# Mutating an antibody Fv against Csm2

The target, the CRISPR system Cms protein Csm2 from Chloroflexota: MKMANAQPFDLQQIDRIIREGHPETLVEVSRELGERLARGGLTTHQLRNLYGEIRRIMMEVEQAEAEASGGSSKLSPRVWWRILLLKPRMAYQASRIQRRDNPMLLLKEVLERAIDQIQEDSKRFHRFVDFVEAILAYHRYYQEGRQG

The starting antibody Fv: VH: EVKLHQSGAELVNPGASVKISCKAPGYFFTTSKSEWVKQRPGHGLEWIGEIQLSSGKTNYNEKFKDKATFTADTSSNTAYMQLSSLTSDDSAVYYCAKDNFVYWGQGTTVTVSS VL: DIELTQSPSSMYASLGERVTITCKASQDIEKMVNWFQQKPGKSPKTLIYHANFLMDGVPSRFSGSGSGQDYSLIISSLEFEDMGIYYCLQGLLYPVTFGGGTKLELK

Co-folded model of the target and the binder:
Amino acid sequence: MKMANAQPFDLQQIDRIIREGHPETLVEVSRELGERLARGGLTTHQLRNLYGEIRRIMMEVEQAEAEASGGSSKLSPRVWWRILLLKPRMAYQASRIQRRDNPMLLLKEVLERAIDQIQEDSKRFHRFVDFVEAILAYHRYYQEGRQG
Amino acid sequence: EVKLHQSGAELVNPGASVKISCKAPGYFFTTSKSEWVKQRPGHGLEWIGEIQLSSGKTNYNEKFKDKATFTADTSSNTAYMQLSSLTSDDSAVYYCAKDNFVYWGQGTTVTVSS
Amino acid sequence: DIELTQSPSSMYASLGERVTITCKASQDIEKMVNWFQQKPGKSPKTLIYHANFLMDGVPSRFSGSGSGQDYSLIISSLEFEDMGIYYCLQGLLYPVTFGGGTKLELK
């Protein structure tokens, strides 16, 4: 019996991942999305530049957290600005895909919803990074059948 | 298994119109498209076109642009195809599909009487 | 339009035989090919998407391969229930196009 949800997920579940920090939803949604992105032919190359910027932002956040003497979880204005710039970066990447079905548009829609839920909160940004990494992991998992 | 539900068979007069529905069980992302396919003996399978449910954006096969009209109801996750000015050449089984043709409906038989 | 040429158009095979059906595209379709089975009077059932990804619930005796313009559907050991018509389709570019089908019959 398959343990994966046979029904498609909806975008309200993104709010549960980022705003609420619900771990089962993170795993379920990233699995479904990873499979759909692989079905649509999204390549690992198309994901690398986006993830690289996300990782660089995360390193900056982690350094600031290690240096903090207060309890604030608010992201700095500079970090928040870089996070928001992920949106036009995704739009640019999607514009470069000249296919009938564009899987980057699907990823963009999901991740823009997730970014909106971060609301300058560093804990929510950590969940966003976990979500992206899970998507990448499942995307690679479903692509391995293609590489044969 | 995800299955798409299409409206029932139609027996119609030449010159009339028919509207076929395709309901998905659950929610797809707003960029999800509903695809329409015609099948009849001797003509193989033909792509009619598609509609993106959330935006209403359509893409038609040029062969069918004056025959088919797509609409959608995003709140019920239902796509519609209207076929107009029916002739005997329009008698066929019509399928909807979603998620890049991974999921298919059960088909709707349209019979145009003579 | 991207043309898909399936071969053979029909074939006879024995139970347990290895069956190979090919789909040749008129240009590189970047593995954007699905294979589906259709039995008489029934709706299509997708077997393989994106050239080589097996759908859940489809027996492991089915596999897909290929790249560029040349793709194959393989049934490693034919079973009685595998009789029917097999189609490829490409979804890379508009308009979406289909192969002509391969009718698989028991010898």
């Amino acid at each position: 019996m398959k343990m994966a949800n046979a029904q498609p997920f909806d975008l309200q579940q993104i709010d549960r991942i980022i705003r609420e920090g619900h771990p089962e939803t993170l795993v379920e949604v990233s699995r479904e999305l990873g499979e759909r992105l692989a079905r649509g032919g999204l390549t690992t190359h198309q994901l690398r530049n986006l993830y690289g910027e996300i990782r660089r932002i995360m390193m900056e956040v982690e350094q600031a957290e290690a240096e903090a003497s207060g309890g604030s979880s608010k992201l700095s204005p500079r970090v928040w600005w870089r996070i928001l710039l992920l949106k036009p970066r995704m739009a640019y990447q999607a514009s470069r895909i000249q296919r009938r079905d564009n899987p980057m548009l699907l990823l963009k829609e999901v991740l823009e919803r997730a970014i909106d839920q971060i609301q300058e909160d560093s804990k929510r940004f950590h969940r966003f990074v976990d979500f992206v990494e899970a998507i990448l992991a499942y995307h690679r998992y479903y692509q391995e059948g293609r590489q044969g | 298994e995800v299955k798409l539900h299409q409206s029932g068979a139609e027996l119609v007069n030449p010159g009339a119109s028919v509207k076929i529905s395709c309901k998905a069980p659950g929610y797809f992302f707003t960029t999800s498209k509903s695809e329409w396919v015609k099948q009849r003996p001797g003509h193989g399978l033909e792509w009619i076109g598609e509609i993106q449910l959330s935006s209403g954006k359509t893409n038609y096969n040029e062969k069918f642009k004056d025959k088919a009209t797509f609409t959608a109801d995003t709140s019920s996750n239902t796509a519609y195809m209207q076929l107009s000015s029916l002739t005997s050449d329009d008698s066929a089984v019509y399928y909807c599909a979603k998620d890049n043709f991974v999921y298919w409906g059960q088909g709707t038989t349209v019979t145009v009487s003579s | 339009d991207i043309e898909l040429t399936q071969s053979p158009s029909s074939m006879y095979a024995s139970l347990g035989e290895r069956v190979t059906i090919t789909c040749k595209a008129s240009q590189d379709i970047e593995k954007m090919v699905n294979w589906f089975q259709q039995k008489p009077g029934k709706s299509p059932k997708t077997l393989i998407y994106h050239a080589n990804f097996l759908m859940d619930g489809v027996p492991s005796r089915f596999s897909g391969s290929g790249s560029g313009q040349d793709y194959s559907l393989i049934i490693s050991s034919l079973e009685f229930e595998d009789m029917g018509i097999y189609y490829c389709l490409q979804g890379l570019l508009y308009p979406v196009t289909f192969g002509g089908g391969t009718k698989l019959e028991l010898k």

Binder residues are marked heavy or light and numbered sequentially along each chain; unmarked residues are the target's. All structures and outcomes here come from computation, not experiment.

At the start, heavy F29 rests on a largely hydrophobic helical patch of F9, L11, L33, R36, L106 and V110. Heavy D99 pairs with R39, while heavy E35 and heavy E50 pair with R100, in a target loop. Each mutant is built on, and compared with, the best so far: the working design.

## 1. Heavy Y27I and light D56W

Are these mutations harmful or helpful? Neither, the prediction suggests. Heavy Y27 only grazes P8, F9 and D10, and isoleucine packs on P8. Light W56 removes a like-charge approach to E35 and reaches M3. Heavy F29 loses R36, however, and neither mutation is kept.

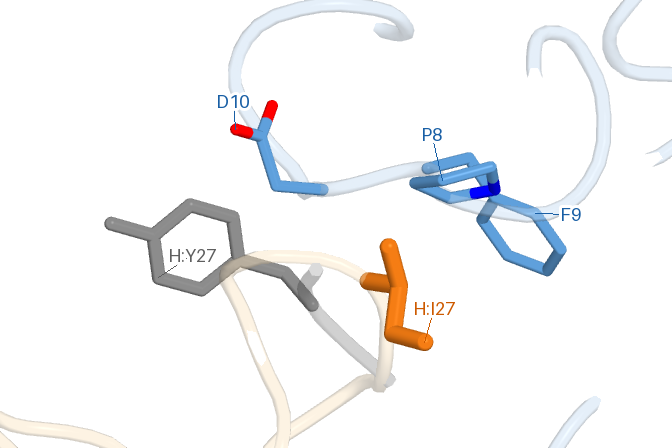
Heavy Y27I near P8, F9 and D10, with the old side chain gray, the new one orange and target residues blue. Throughout, dashed lines are the polar contacts of just the one model drawn; the text follows the consensus of the predictions, so the two can differ.

## 2. Light L93W and light Y94E

Is this mutant a stronger binder? No, it is predicted to bind about as well. Tryptophan packs on Q98 and R99 where leucine hardly touched the loop, and glutamate lies against R100 as tyrosine did. The added contact earns nothing overall, so the working design stands.

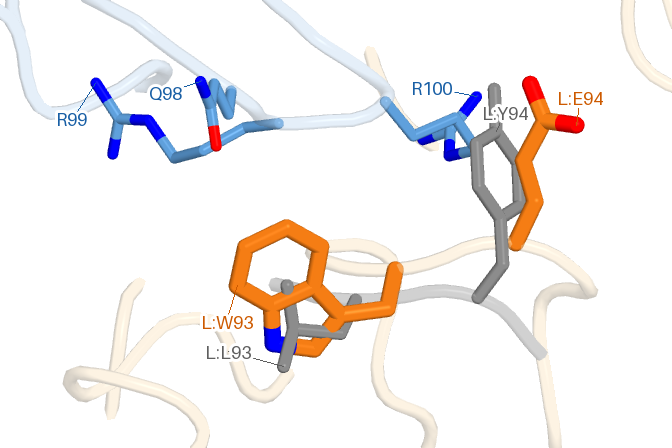
Light L93W and light Y94E beside Q98, R99 and R100.

## 3. Heavy F29N and heavy N100L

Do these mutations damage the interface? Yes, binding likely suffers, and the mutant has no reliable modelled pose. Asparagine is a poor chemical substitute for phenylalanine on the hydrophobic patch, and leucine's side chain cannot replace heavy N100's hydrogen bond to R100. Either could be responsible; both are dropped.

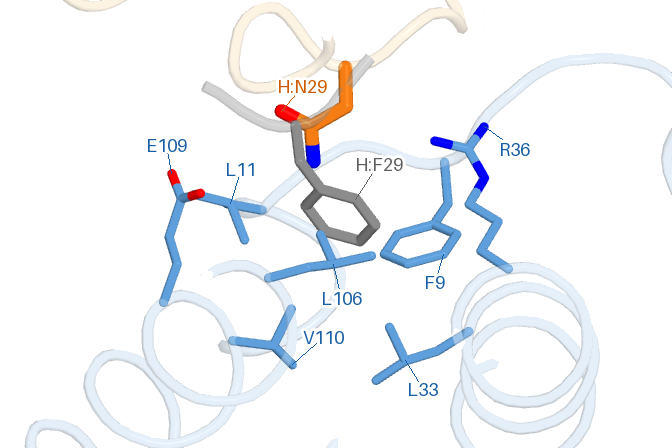
Heavy F29N, laid onto the earlier pose, among F9, L11, L33, R36, L106 and V110.

## 4. Heavy Y103Q

Is binding lost with this mutation? No, it is predicted to hold. Tyrosine's hydrogen bond to R39 disappears, and glutamine finds no lasting partner. Heavy D99 switches its salt bridge from R39 to R36. The hydrogen bond seems dispensable, but with nothing gained, tyrosine stays.

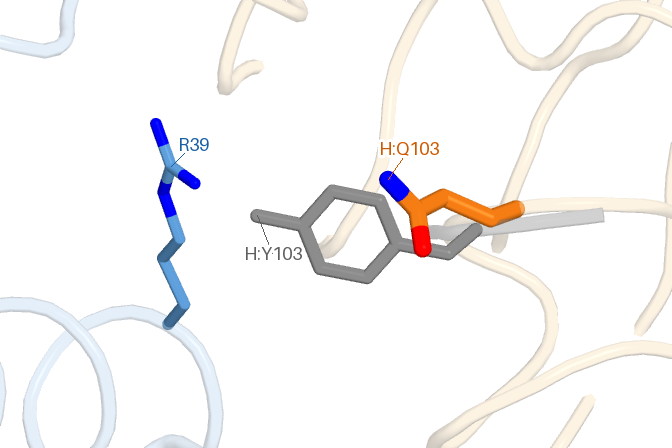
Heavy Y103Q next to R39.

## 5. Heavy D99L and heavy V102I

Does this pair make the association less stable? Yes, the modelled association weakens. Heavy L99 packs on R36 instead of forming a salt bridge with R39, heavy I102 loses valine's contact with R39, and the pose shifts. Removing an acid beside these arginines is a plausible cause, though not isolated. The pair is discarded.

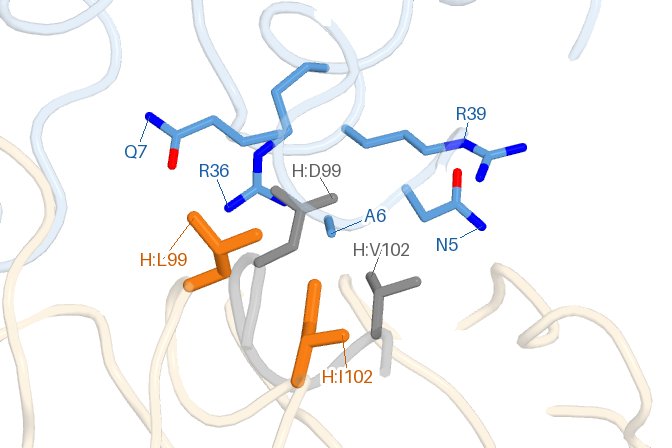
Heavy D99L and heavy V102I with Q7, R36 and R39.

## 6. Heavy F28Y and light L93D

Is there any binding benefit here? The prediction shows neither benefit nor harm. Heavy position 28 gives up packing on R36 and just brushes F9, while light position 93 stays marginal to R100 despite its new negative charge. The working design is unchanged.

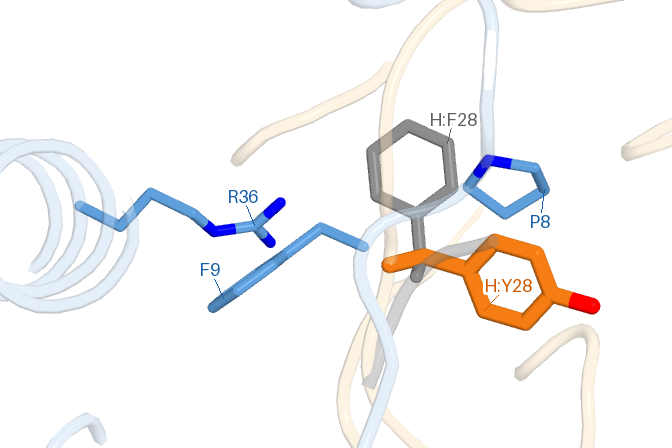
Heavy F28Y near P8, F9 and R36.

## 7. Heavy T30Y and light Y49W

Are these substitutions harmful or helpful? Neither, as modelled. Heavy Y30 trades threonine's hydrogen bond to E109 for packing on L11 and E109. Light W49 extends from R39 onto E35 and A38. Broader packing may merely offset lost hydrogen bonding, and neither is retained.

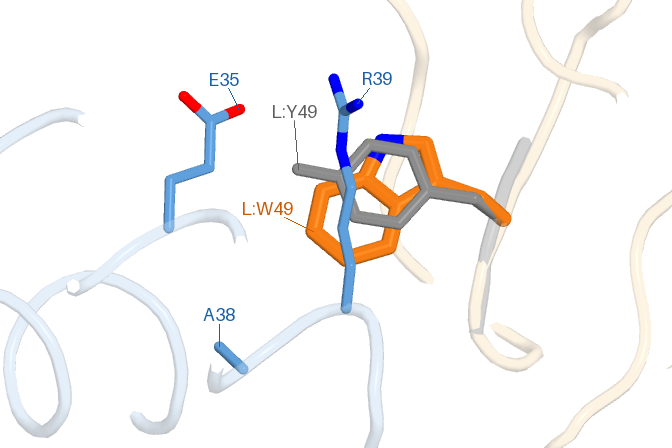
Light Y49W against E35, A38 and R39.

## 8. Light F53W and light L93D

Does this mutant bind more strongly? Yes, it is predicted to. Light F53 lay on Y142, Q143 and R146; the larger tryptophan spans A38, R39 and Y142. The pose shifts, and light Y49 gains a hydrogen bond to D101. Light D93 still scarcely meets R100 and brought no gain alongside heavy F28Y, so tryptophan is the likelier, though unproven, contributor. Both enter the working design.

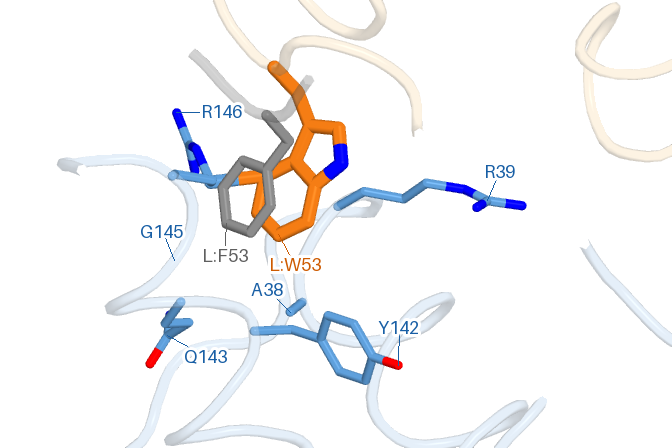
Light F53W with A38, R39, Y142, Q143 and R146.

## 9. Heavy Y27L and light M55E

Is the interface damaged by this pair? Yes, predicted binding suffers badly. Heavy Y27 now packs on F9 and D10; leucine leaves them for M3 and a backbone hydrogen bond to R36. Light E55 turns methionine's packing on R39 into a salt bridge, but light Y49 and light H50 lose their hydrogen bonds to D101 and R39. Those losses may outweigh the new charge pair. Neither mutation stays.

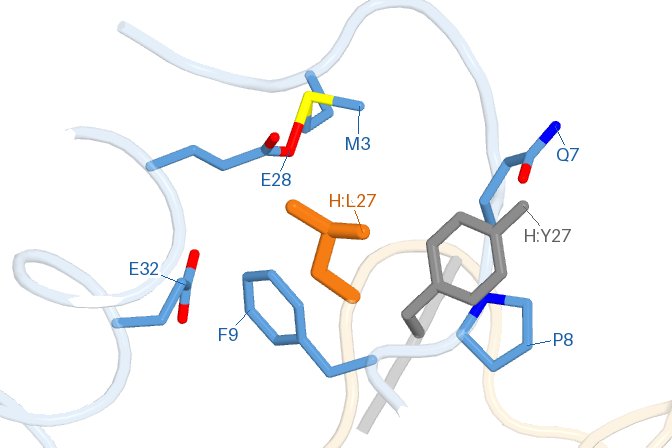
Heavy Y27L, with the old binder laid onto the new pose, near M3, P8, F9 and E32.

## 10. Light M32G and light L92Y

Is binding lost with these mutations? No, the prediction is a gain. Glycine gives up methionine's packing on R99, and light Y92 takes up that contact. It also hydrogen-bonds to the Q98 backbone and keeps leucine's backbone bond with R100. Glycine may make room for the ring, but their effects are not separated. Both carry forward.

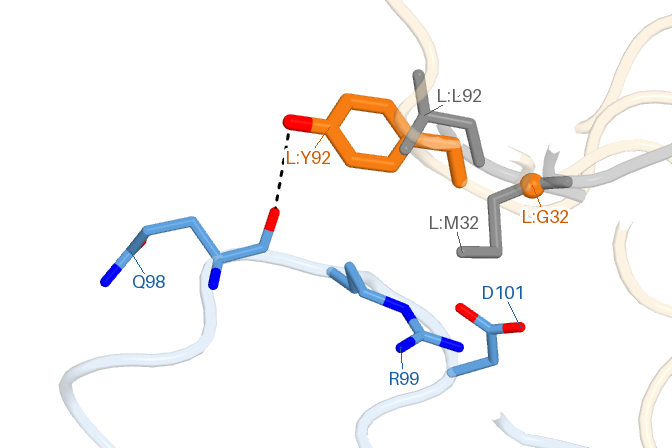
Light L92Y and light M32G beside Q98, R99 and D101.

## 11. Light L54D and light Y94D

Do these aspartates destabilize the association? Yes, it is predicted to be far less stable. Light position 54 loses its backbone hydrogen bond to R146. Light D94 replaces packing on R100 with a salt bridge, while heavy N100 loses its hydrogen bond to that arginine and heavy D99 loses R36. Acids near arginines evidently do not guarantee a gain, and both are rejected.

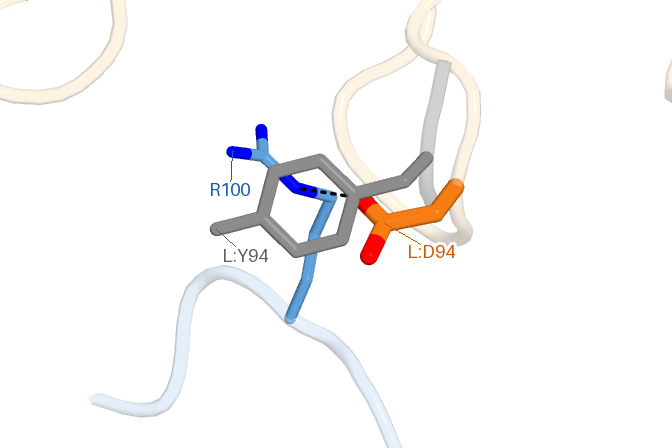
Light Y94D next to R100.

## 12. Heavy Y103W and light W53L

Does binding benefit from this pair? No, it is a predicted liability. Heavy position 103 hardly reaches R39 with either ring. Light L53 keeps only A38, losing tryptophan's contacts with R39, Y142 and R146. Leucine is probably too small to span this surface, although it is not tested alone. The working design stands.

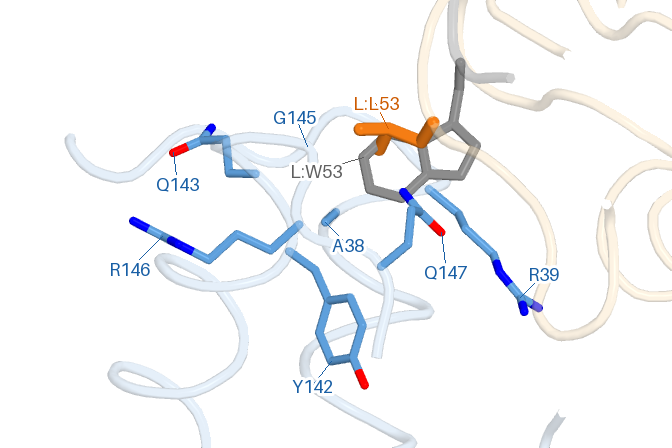
Light W53L with A38, R39, Y142 and R146.

## 13. Heavy D99W and heavy Y103S

Are these mutations harmful or helpful? Very harmful, by prediction. Heavy D99's salt bridges to R36 and R39 vanish. In a shifted pose, tryptophan packs on Q7 and P8, and serine, replacing a tyrosine that grazed R39, hydrogen-bonds to Q7. As with heavy D99L, losing the acid is the suspected cause. Both are dropped.

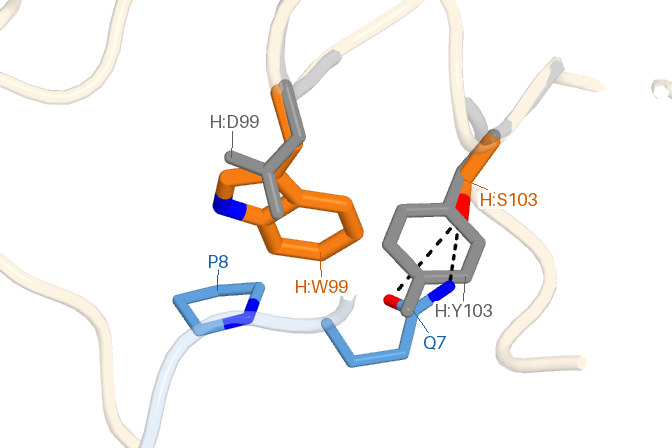
Heavy D99W and heavy Y103S near Q7 and P8, with the old binder laid onto the new pose.

## 14. Heavy T31L

Is this mutant a stronger binder? Yes, the prediction is stronger binding. Threonine packed on E109; leucine packs on D10, L11 and V110, and its backbone hydrogen-bonds to D10. Nearby, heavy T30 gains P8 and a backbone bond to D10, and heavy F28 gains E32. A larger nonpolar side chain probably suits the hydrophobic L11 and V110. This lone mutation joins the working design.

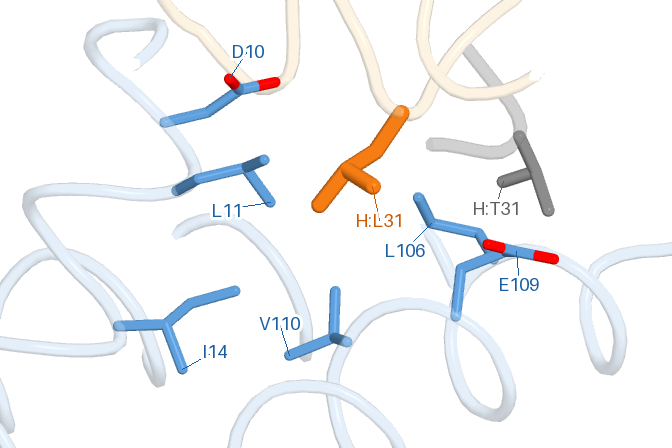
Heavy T31L among D10, L11, E109 and V110, with the old binder laid onto the new pose.

## 15. Light Y94D

Does this mutation alone damage the interface? Yes, binding likely declines. Aspartate again swaps packing on R100 for a salt bridge, and heavy F28 loses E32 and R36. The longer glutamate preserved packing on R100 in an earlier, neutral pair, so that packing may matter more than added charge. Tyrosine stays.

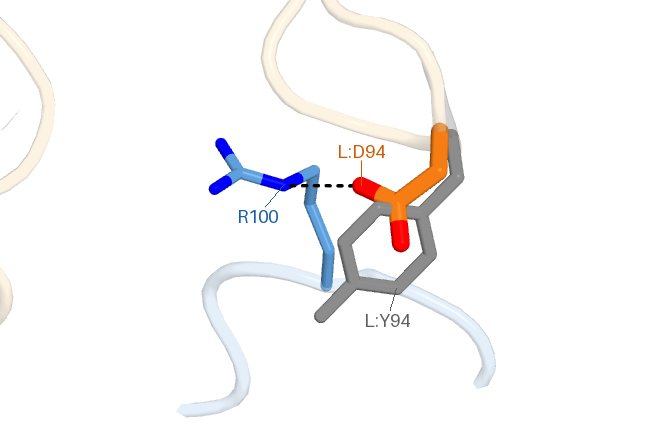
Light Y94D beside R100.

## 16. Heavy F29H and light G91R

Is binding lost with this pair? Yes, predicted binding falls sharply. Heavy H29 packs on F9 but lacks the backbone hydrogen bond to D10 made with phenylalanine. Light R91 keeps glycine's backbone bond to R100 and trades the one with D101 for packing and a salt bridge. The pose shifts, and heavy F28 loses E32 and R36. The contacts do not show which mutation is responsible, and neither is kept.

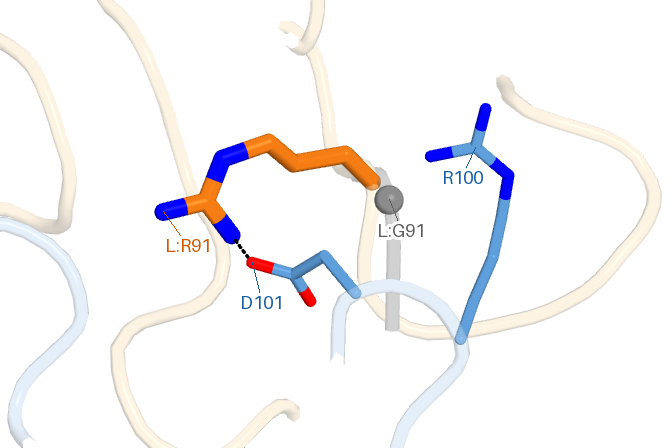
Light G91R with R100 and D101.

## What the target wants

The best design is mutant 14, carrying heavy T31L and light M32G, F53W, L92Y and L93D. It is predicted to bind far better than the start, with a confidently modelled interface.

Its sequence: VH: EVKLHQSGAELVNPGASVKISCKAPGYFFTLSKSEWVKQRPGHGLEWIGEIQLSSGKTNYNEKFKDKATFTADTSSNTAYMQLSSLTSDDSAVYYCAKDNFVYWGQGTTVTVSS VL: DIELTQSPSSMYASLGERVTITCKASQDIEKGVNWFQQKPGKSPKTLIYHANWLMDGVPSRFSGSGSGQDYSLIISSLEFEDMGIYYCLQGYDYPVTFGGGTKLELK

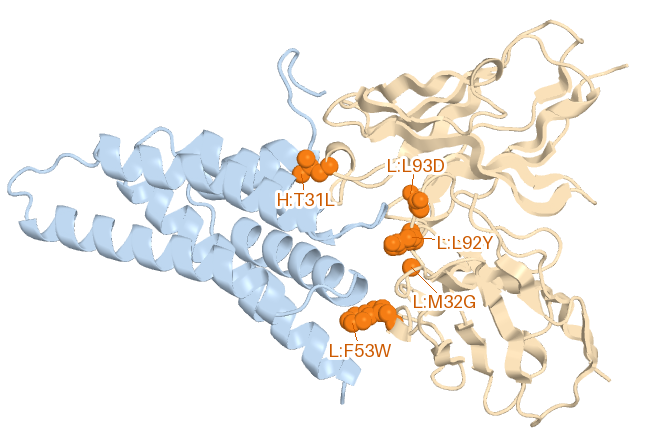
The final complex, with the target pale blue, the binder pale orange and changed side chains as orange spheres.

The predictions favor nonpolar side chains on the helical patch. Heavy F28 now covers V29, L33, L106 and V110, heavy L31 meets L11 and V110, and the backbone of heavy positions 29 to 31 holds D10. Nearby, they favor an acid at heavy 99 for R36 and R39, and a broad aromatic at light 53 across A38, R39 and Y142.

At the target loop, the favored design surrounds R100 with heavy E35, heavy E50 and heavy N100, packs light Y94 and light V96 against it, and places light Y92 on R99 with light G32 small.

The predictions argue against aspartate at light 94 and, from paired mutations only, against polar replacements at heavy 29, hydrophobic ones at heavy 99, leucine at light 53 and arginine at light 91. They give no reason to add a salt bridge at the expense of existing packing and hydrogen bonds.